Notebook: an antibody Fv against an AMP-dependent synthetase/ligase domain-containing protein

One arginine stands out on this target, the AMP-dependent synthetase/ligase domain-containing protein from Asticcacaulis. It lies in a strand near the end of the chain, and in the starting model it forms a salt bridge with a heavy-chain aspartate. Elsewhere the site is mostly small and greasy, with valines in a loop that the light chain covers. Structures and binding effects here all come from computation; none has been measured in a laboratory.

Target: MTIVERLNTAIAQAMQSQQVISQFDLTTADYNELRRLAAIGDLTAAGFDTAHVTFRGYPLHHNVVIGTSMAVTSRGAIFLWNALTEKTTPSGGGLRNSRA

Starting antibody, the first baseline: VH: DVQLQESGPSLVKPSQTLSLTCSVTGDSSGNSLWSWIRKFPGNRLEYMGYVIGGDATLYNPSLKSRISITRDTSKNQYYLDLNSVTTEDTATYYCANNDRGYWGQGTLVTVSA VL: DIVLTQSPATLSVTPGNSVSLSCRASQSIGEDLHWYQQKSHESPRLLIKAVSELVSGIPSRFSGSGSGTDFTLSINSVETEDFGMYFCQQSKRDQVTFGGGTKLEIK

Structure prediction before any mutation:
Amino acid sequence: MTIVERLNTAIAQAMQSQQVISQFDLTTADYNELRRLAAIGDLTAAGFDTAHVTFRGYPLHHNVVIGTSMAVTSRGAIFLWNALTEKTTPSGGGLRNSRA
Amino acid sequence: DVQLQESGPSLVKPSQTLSLTCSVTGDSSGNSLWSWIRKFPGNRLEYMGYVIGGDATLYNPSLKSRISITRDTSKNQYYLDLNSVTTEDTATYYCANNDRGYWGQGTLVTVSA
Amino acid sequence: DIVLTQSPATLSVTPGNSVSLSCRASQSIGEDLHWYQQKSHESPRLLIKAVSELVSGIPSRFSGSGSGTDFTLSINSVETEDFGMYFCQQSKRDQVTFGGGTKLEIK
Repeated sequence: MTIVERLNTAIAQAMQSQQVISQFDLTTADYNELRRLAAIGDLTAAGFDTAHVTFRGYPLHHNVVIGTSMAVTSRGAIFLWNALTEKTTPSGGGLRNSRA
Repeated sequence: DVQLQESGPSLVKPSQTLSLTCSVTGDSSGNSLWSWIRKFPGNRLEYMGYVIGGDATLYNPSLKSRISITRDTSKNQYYLDLNSVTTEDTATYYCANNDRGYWGQGTLVTVSA
Repeated sequence: DIVLTQSPATLSVTPGNSVSLSCRASQSIGEDLHWYQQKSHESPRLLIKAVSELVSGIPSRFSGSGSGTDFTLSINSVETEDFGMYFCQQSKRDQVTFGGGTKLEIK
């Protein structure tokens, strides 16, 4: 899935679970890909505002410590899974990266 | 605008649990991820883990069996518990939101008999 | 595990001269390489994200380059406030690791 599709999926999941997204935290790879798509003009219709650094009004933050991009919500996080490049996790309102 | 301060014991005996508190003051809105990082004698840094929203955690695999990072939202505090410590856990411990540039001053914890 | 190896361990420089600090990753990390500075008695601060993106407020004499496994932090015309420790950090996987550091000291 593209980074834009993953962002939109997370917004839809937050709406369905009645969670409020406060921001997106993106890995370096996902942040750079979103900026690359914007640079070639594909993202102006997809909701990325490069001037304010937002996606569909949500702030974007390039996070230097996370290994998986996420929507930060009122309950924790919704992870932006990529079925082709990351471990597949069984479905279930998983708001956490791990259980320690 | 955000201040972090570590607190807890400066001396812990081997086999005990090291417990530290990070107190956050100021406007922490938009800050979602809180990390624990330690610096060993000899200037080696180790990322220990983070908590997000008080529930979601990621731990350094080398610490996974011994570490717990938790949150008390009513006190705006984050906690580190490190079980079964040895002298090799002697370090300066920092709480941080390091990708946003907020770090505590660090607290030296010595593990000694 | 991804190991970051920094060299040299210590670098002595006269203020006004330029230096380069090396960080090498044990496997490719793309552009997931970040640089920190830590001065004596201070907490670390982030200088550069993603190889070359200078953090707001960091002087333009700092720059970064590289990709994959070989990365460089450059300081053009070192100033006396630049002396201290420099660390690289990677974030490619669900592990965050730091390099061993380079001490930048006055010659």

Numbering runs sequentially along each chain shown, not by an antibody scheme. That arginine is target R96, and its partner is heavy-chain D55 in CDR-H2. Target V64 is the valine that the light chain covers most.

1. Relative to the baseline, heavy-chain S32T + light-chain H34L + light-chain Q89L is predicted to bind far worse. In CDR-H1, T32 still packs on target V72 and adds a hydrogen bond to D25. In CDR-L1, L34 keeps its packing on target V64. In CDR-L3, Q89 hydrogen-bonds to the backbone of V64, and L89 makes no steady contact. Leucine's side chain cannot hydrogen-bond, so that loss may contribute, but the replacements are not separated. The baseline stays.

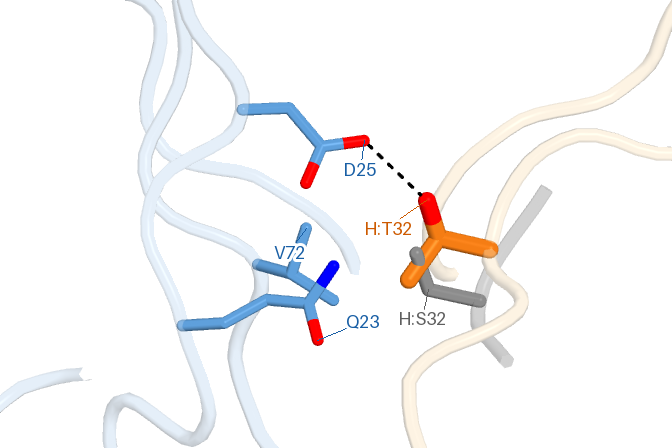
Close-up of heavy-chain S32T near target Q23, D25 and V72, with the old side chain gray, the new one orange and the target's residues blue. Each close-up shows one of several predicted models, with close polar atoms joined by dashes; the text goes by what most predictions agree on, which may be fewer bonds.

2. The heavy-chain N31A + heavy-chain D55S + light-chain D94N mutant shows improved predicted binding to the target. In CDR-H1, position 31 touches nothing steadily before or after. In CDR-H2, D55 gives up its salt bridge with target R96, and S55 only grazes R75. In CDR-L3, D94 has little contact with target G67, while N94 packs there and hydrogen-bonds to T68 and to the backbone of both residues. These new contacts may outweigh the lost salt bridge, though the pose also shifts. This mutant becomes the baseline.

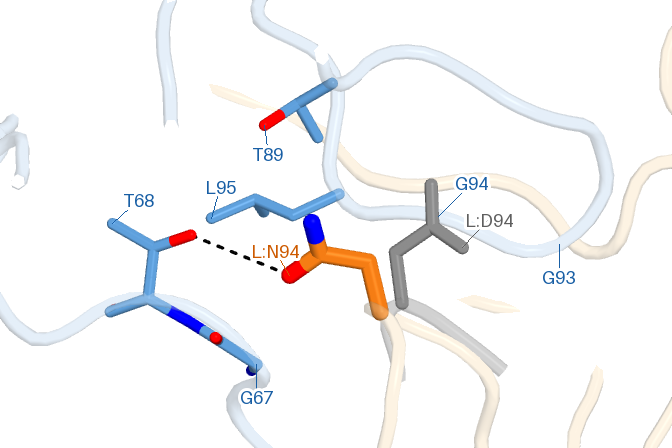
Close-up of light-chain D94N, with target G67, T68, T89, G93, G94 and L95 drawn.

3. So, the heavy-chain S32D + heavy-chain A56T + heavy-chain D99T + light-chain E31D mutant versus the baseline: it is predicted to bind tighter. In CDR-H2, A56 has little contact, whereas T56 packs on target G76, A77 and F79 and hydrogen-bonds to the backbone of A77. In CDR-H3, T99 still packs on H61 and hydrogen-bonds to N63 and D25. In CDR-H1, D32 bonds to Q23 but sits near the like charge of D25. In CDR-L1, D31 loses the bond E31 makes to N32. Threonine's mix of methyl and hydroxyl plausibly suits position 56, but the gain belongs to the set. The baseline moves to this mutant.

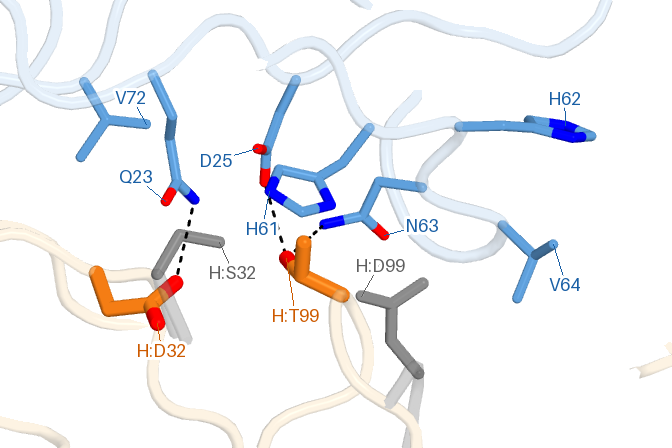
Close-up of heavy-chain D99T and S32D beside target Q23, D25, H61, H62, N63, V64 and V72.

4. From what the model says, heavy-chain A31S + heavy-chain S55N + heavy-chain T56S likely diminishes binding. In CDR-H1, A31 packs on target T73 and S74; S31 packs on Q23 instead and keeps a hydrogen bond to S22. In CDR-H2, S55 hydrogen-bonds to the backbone of R75, and N55 merely brushes it. S56 keeps the bond to the backbone of A77 but no longer packs on A77 or F79. Serine lacks threonine's methyl group, which may explain the thinner packing. The baseline is unchanged.

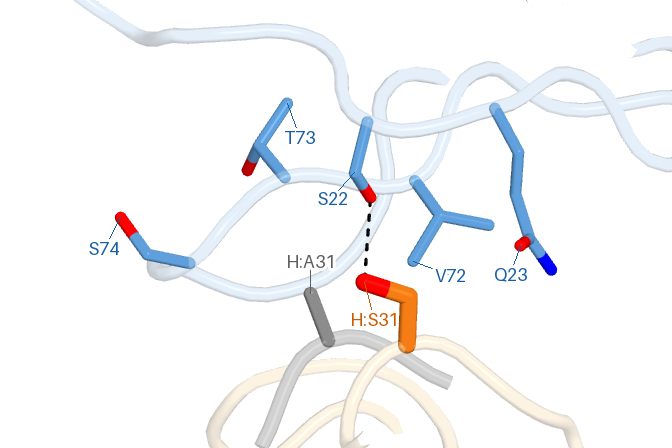
Close-up of heavy-chain A31S with target S22, Q23, V72, T73 and S74.

5. With heavy-chain A31S + heavy-chain I52V + light-chain N94D applied, binding to the target is presumably maintained, at about the baseline's level. In CDR-L3, D94 keeps every contact N94 makes with target G67 and T68. In CDR-H2, V52 still packs on M70 and trades G76 for V72. In CDR-H1, S31 swaps its packing on T73 and S74 for Q23. Asparagine and aspartate are similar in size and both polar, which fits the unchanged contacts at 94. The baseline is kept.

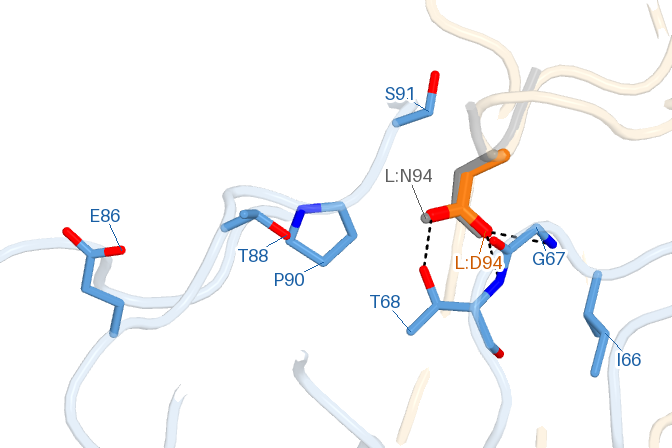
Close-up of light-chain N94D, with target I66, G67, T68, E86, T88, P90 and S91 shown.

6. According to the structural model, heavy-chain A31G + heavy-chain I52V + heavy-chain T56A + heavy-chain L58N decreases binding to the target. In CDR-H2, A56 loses the packing on target G76 and F79 and the hydrogen bond to the A77 backbone. L58 packs on P90, but N58 finds no steady partner. V52 packs on M70 and V72, and in CDR-H1 G31 makes only passing contact. Alanine has no hydroxyl to replace threonine's, a likely part of the loss, though the mutant cannot apportion it. The baseline stands.

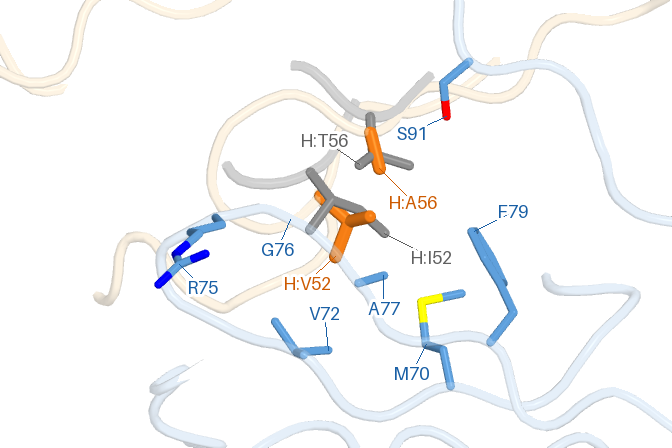
Close-up of heavy-chain T56A and I52V around target M70, V72, R75, G76, A77, F79 and S91.

7. Relative to the baseline, heavy-chain T57Y + heavy-chain N98S + heavy-chain T99S is predicted to bind about the same. In CDR-H3, S99 keeps its contacts with target H61 and N63, drops D25 and gains a hydrogen bond to the backbone of V64. S98 gives up N98's packing on V65. In CDR-H2, Y57 loses a backbone-to-backbone bond with S91. Serine retains a hydroxyl at 99, which may help hold that spot. The baseline does not move.

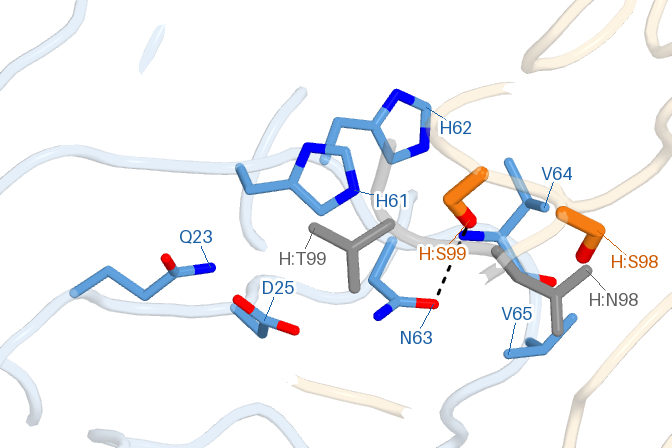
Close-up of heavy-chain T99S and N98S facing target Q23, D25, H61, H62, N63, V64 and V65.

8. The heavy-chain L58Y + light-chain H34M + light-chain Q89F + light-chain N94H mutant shows much reduced predicted binding to the target. In the baseline, CDR-H2 L58 packs on target P90, CDR-L1 H34 packs on V64, CDR-L3 Q89 bonds to the V64 backbone, and CDR-L3 N94 holds G67 and T68. For the mutant, the model settles on no trustworthy placement, so its new contacts cannot be read, and they offer no reason for the drop. The baseline remains.

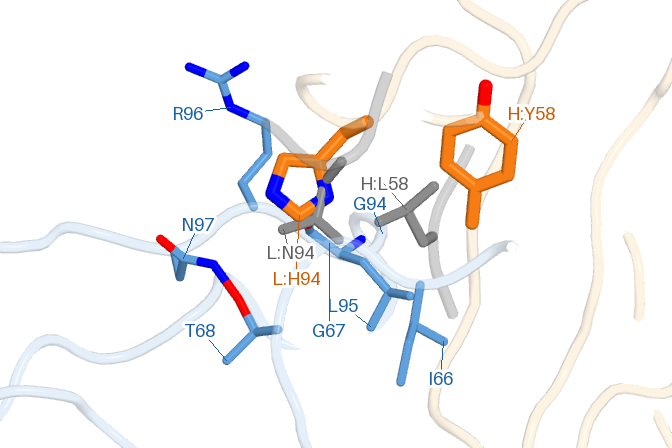
Close-up of light-chain N94H and heavy-chain L58Y with target I66, G67, T68, G94, L95, R96 and N97.

9. So, the heavy-chain N98M + light-chain H34W + light-chain R93D mutant versus the baseline: it is predicted to bind far weaker. In CDR-H3, M98 keeps N98's packing on target V65 and adds V64. In CDR-L1, W34 keeps V64 and adds H62. In CDR-L3, R93 packs on K87, and D93 makes no steady contact. Position 31 of the heavy chain also lets go of S22, T73 and S74. The contacts do not account for so large a drop. The baseline holds.

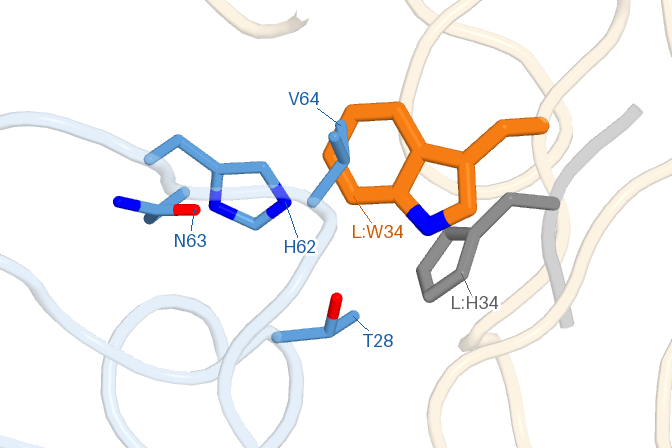
Close-up of light-chain H34W next to target T28, H62, N63 and V64.

10. From what the model says, heavy-chain D32E + heavy-chain L58G + light-chain Q89G likely diminishes binding strongly. In CDR-H1, D32 hydrogen-bonds to target Q23, while the longer E32 only skims it. In CDR-H2, G58 abandons P90. In CDR-L3, G89 cannot replace Q89's bond to the V64 backbone. Glycine has no side chain to fill either place, a plausible reason for the loss, though the shares are unknown. The same baseline continues.

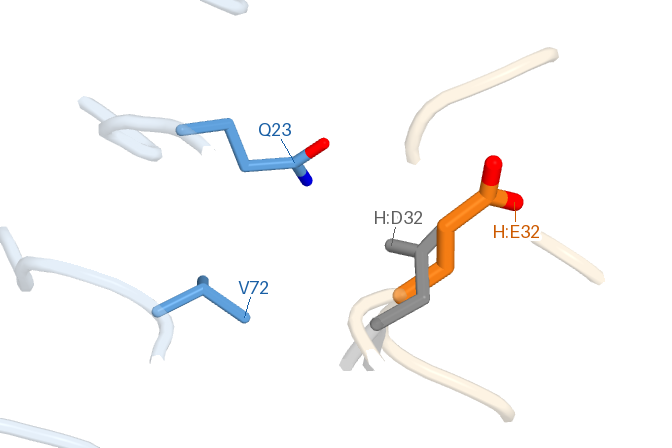
Close-up of heavy-chain D32E, with target Q23 and V72 drawn.

11. With heavy-chain T56R + heavy-chain R100F + light-chain Q95P applied, binding to the target is presumably greatly reduced. In CDR-H2, R56 still packs on target F79 but loses G76, A77 and the bond to the A77 backbone. In CDR-H3, R100 hydrogen-bonds to Q23, and F100 finds nothing steady. In CDR-L3, position 95 has little contact either way. Phenylalanine's side chain cannot hydrogen-bond, and arginine is much larger than threonine; both may matter. The baseline is retained.

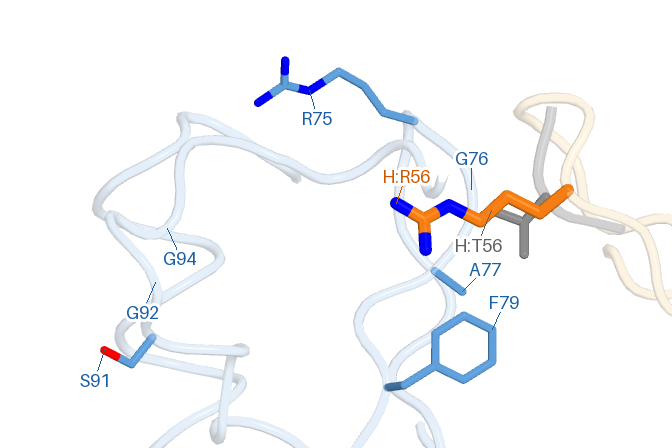
Close-up of heavy-chain T56R among target R75, G76, A77, F79, S91, G92 and G94.

12. According to the structural model, heavy-chain T99Y + light-chain E53D + light-chain R93I sharply decreases binding to the target. In CDR-H3, Y99 keeps its packing on target H61 but loses the hydrogen bonds to D25 and N63. In CDR-L2, D53 preserves the salt bridge with R35. In CDR-L3, I93 loses R93's packing on K87. Tyrosine's bulk may fit poorly where threonine sits, but the mutant does not isolate it. The baseline stays in place.

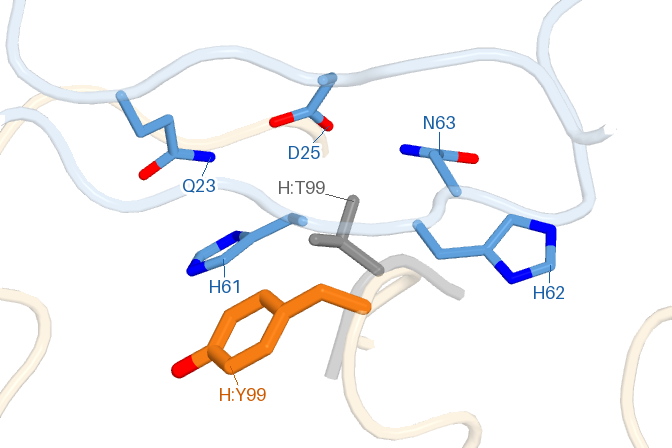
Close-up of heavy-chain T99Y by target Q23, D25, H61, H62 and N63.

13. Relative to the baseline, heavy-chain L33K + heavy-chain T57Y + light-chain S91V is predicted to bind worse. In CDR-H1, L33 packs on target M70, and K33 only grazes its neighbors. In CDR-L3, S91 hydrogen-bonds to the backbone of V64 and I66; V91 packs on V65 and I66 without those bonds. In CDR-H2, Y57 gains contacts with S91, G92 and G93. Lysine's charge is a likely mismatch for a greasy spot, and valine's side chain cannot hydrogen-bond. The baseline is not replaced.

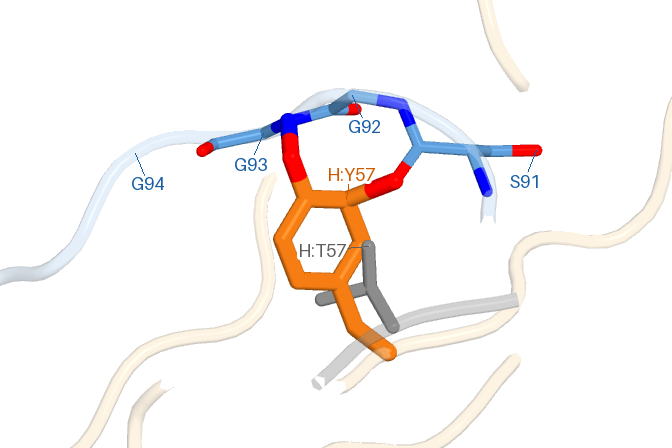
Close-up of heavy-chain T57Y near target S91, G92, G93 and G94.

14. The heavy-chain D32E + heavy-chain S35E + light-chain E53R mutant shows reduced predicted binding to the target. In CDR-L2, E53 forms a salt bridge with target R35; R53 instead packs on Y31, bonds to N32 and H62, and sits close to R35. In CDR-H1, E32 loses Q23 and packs on V72, while position 35 has little contact before or after. Two positive charges facing each other probably cost something at 53. The baseline persists.

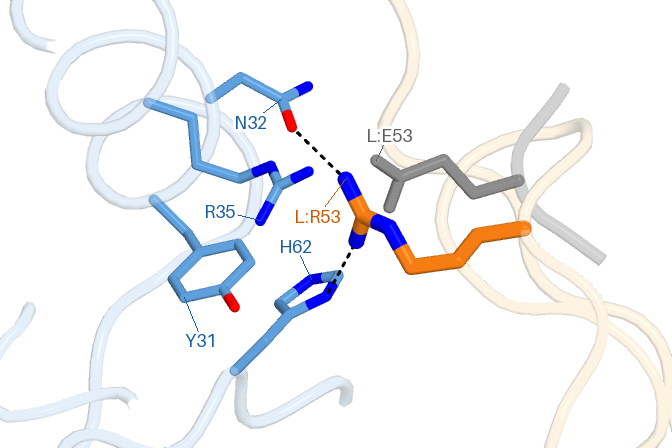
Close-up of light-chain E53R with target Y31, N32, R35 and H62.

15. So, the heavy-chain I52V + heavy-chain G54R + light-chain K49S mutant versus the baseline: it is predicted to bind tighter. In CDR-H2, V52 leaves target M70 and packs on V72, G76 and A77. G54 has no steady contact; R54 packs on R75 despite the like charge and forms a backbone-to-backbone bond with S74. In the light-chain framework, S49 loses K49's hydrogen bond to the H62 backbone. The closer CDR-H2 contact may outweigh that loss, but no replacement is tested alone. This mutant becomes the baseline.

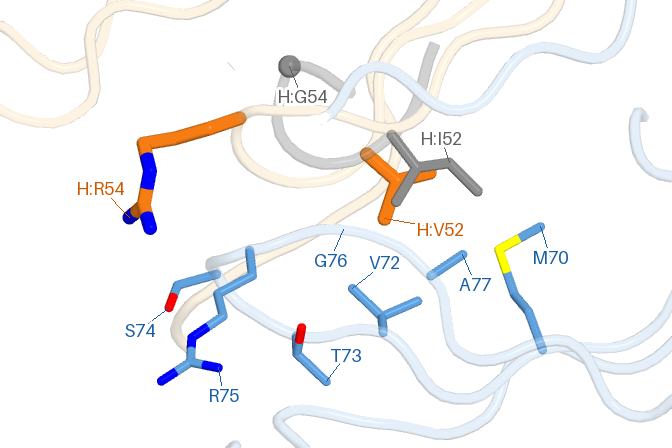
Close-up of heavy-chain I52V and G54R over target M70, V72, T73, S74, R75, G76 and A77.

That last mutant is the overall best, predicted to bind far better than the starting antibody.

Best design: VH: DVQLQESGPSLVKPSQTLSLTCSVTGDSSGADLWSWIRKFPGNRLEYMGYVVGRSTTLYNPSLKSRISITRDTSKNQYYLDLNSVTTEDTATYYCANNTRGYWGQGTLVTVSA VL: DIVLTQSPATLSVTPGNSVSLSCRASQSIGDDLHWYQQKSHESPRLLISAVSELVSGIPSRFSGSGSGTDFTLSINSVETEDFGMYFCQQSKRNQVTFGGGTKLEIK

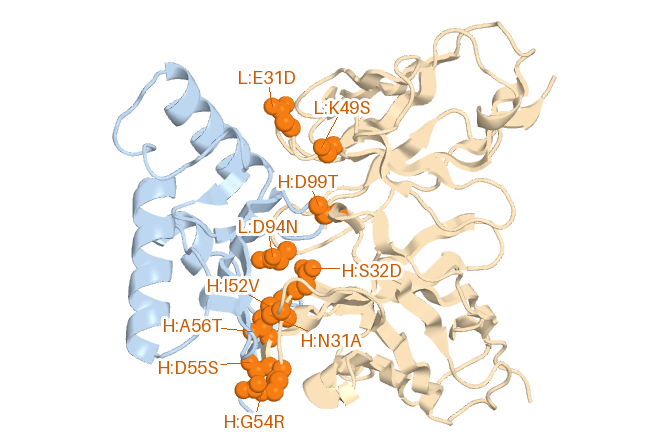
The whole final complex, target pale blue and binder pale orange, with side chains that differ from the start as orange spheres.

What this target wants, as far as the predictions favor anything, is a close-fitting heavy-chain CDR-H2 along the strand from V72 to F79 and a polar light-chain grip on the V64 to T68 loop. At heavy-chain 56 they favor threonine: serine, alanine and arginine all appear in weaker mutants and lose contacts. Heavy-chain 52 accepts valine, though its company decides the outcome. Heavy-chain 33 and 58 seem to want greasy side chains, and leucine serves at both. Heavy-chain 99 suits a small hydroxyl residue, threonine or serine, better than tyrosine. Heavy-chain 32 favors aspartate over the longer glutamate, even beside D25.

On the light chain, the predictions favor glutamine at 89 and serine at 91, whose side chains bond to the loop's backbone, and glutamate at 53 opposite R35. Histidine at 34 is best left alone, for reasons the contacts do not show. Asparagine and aspartate look interchangeable at 94 in the later baseline. The things to avoid are greasy or missing side chains where the loop's backbone needs a polar partner, a positive charge facing R35, and bulk at heavy-chain 56 or 99. Most replacements were tested in company, so these are leanings, not rules.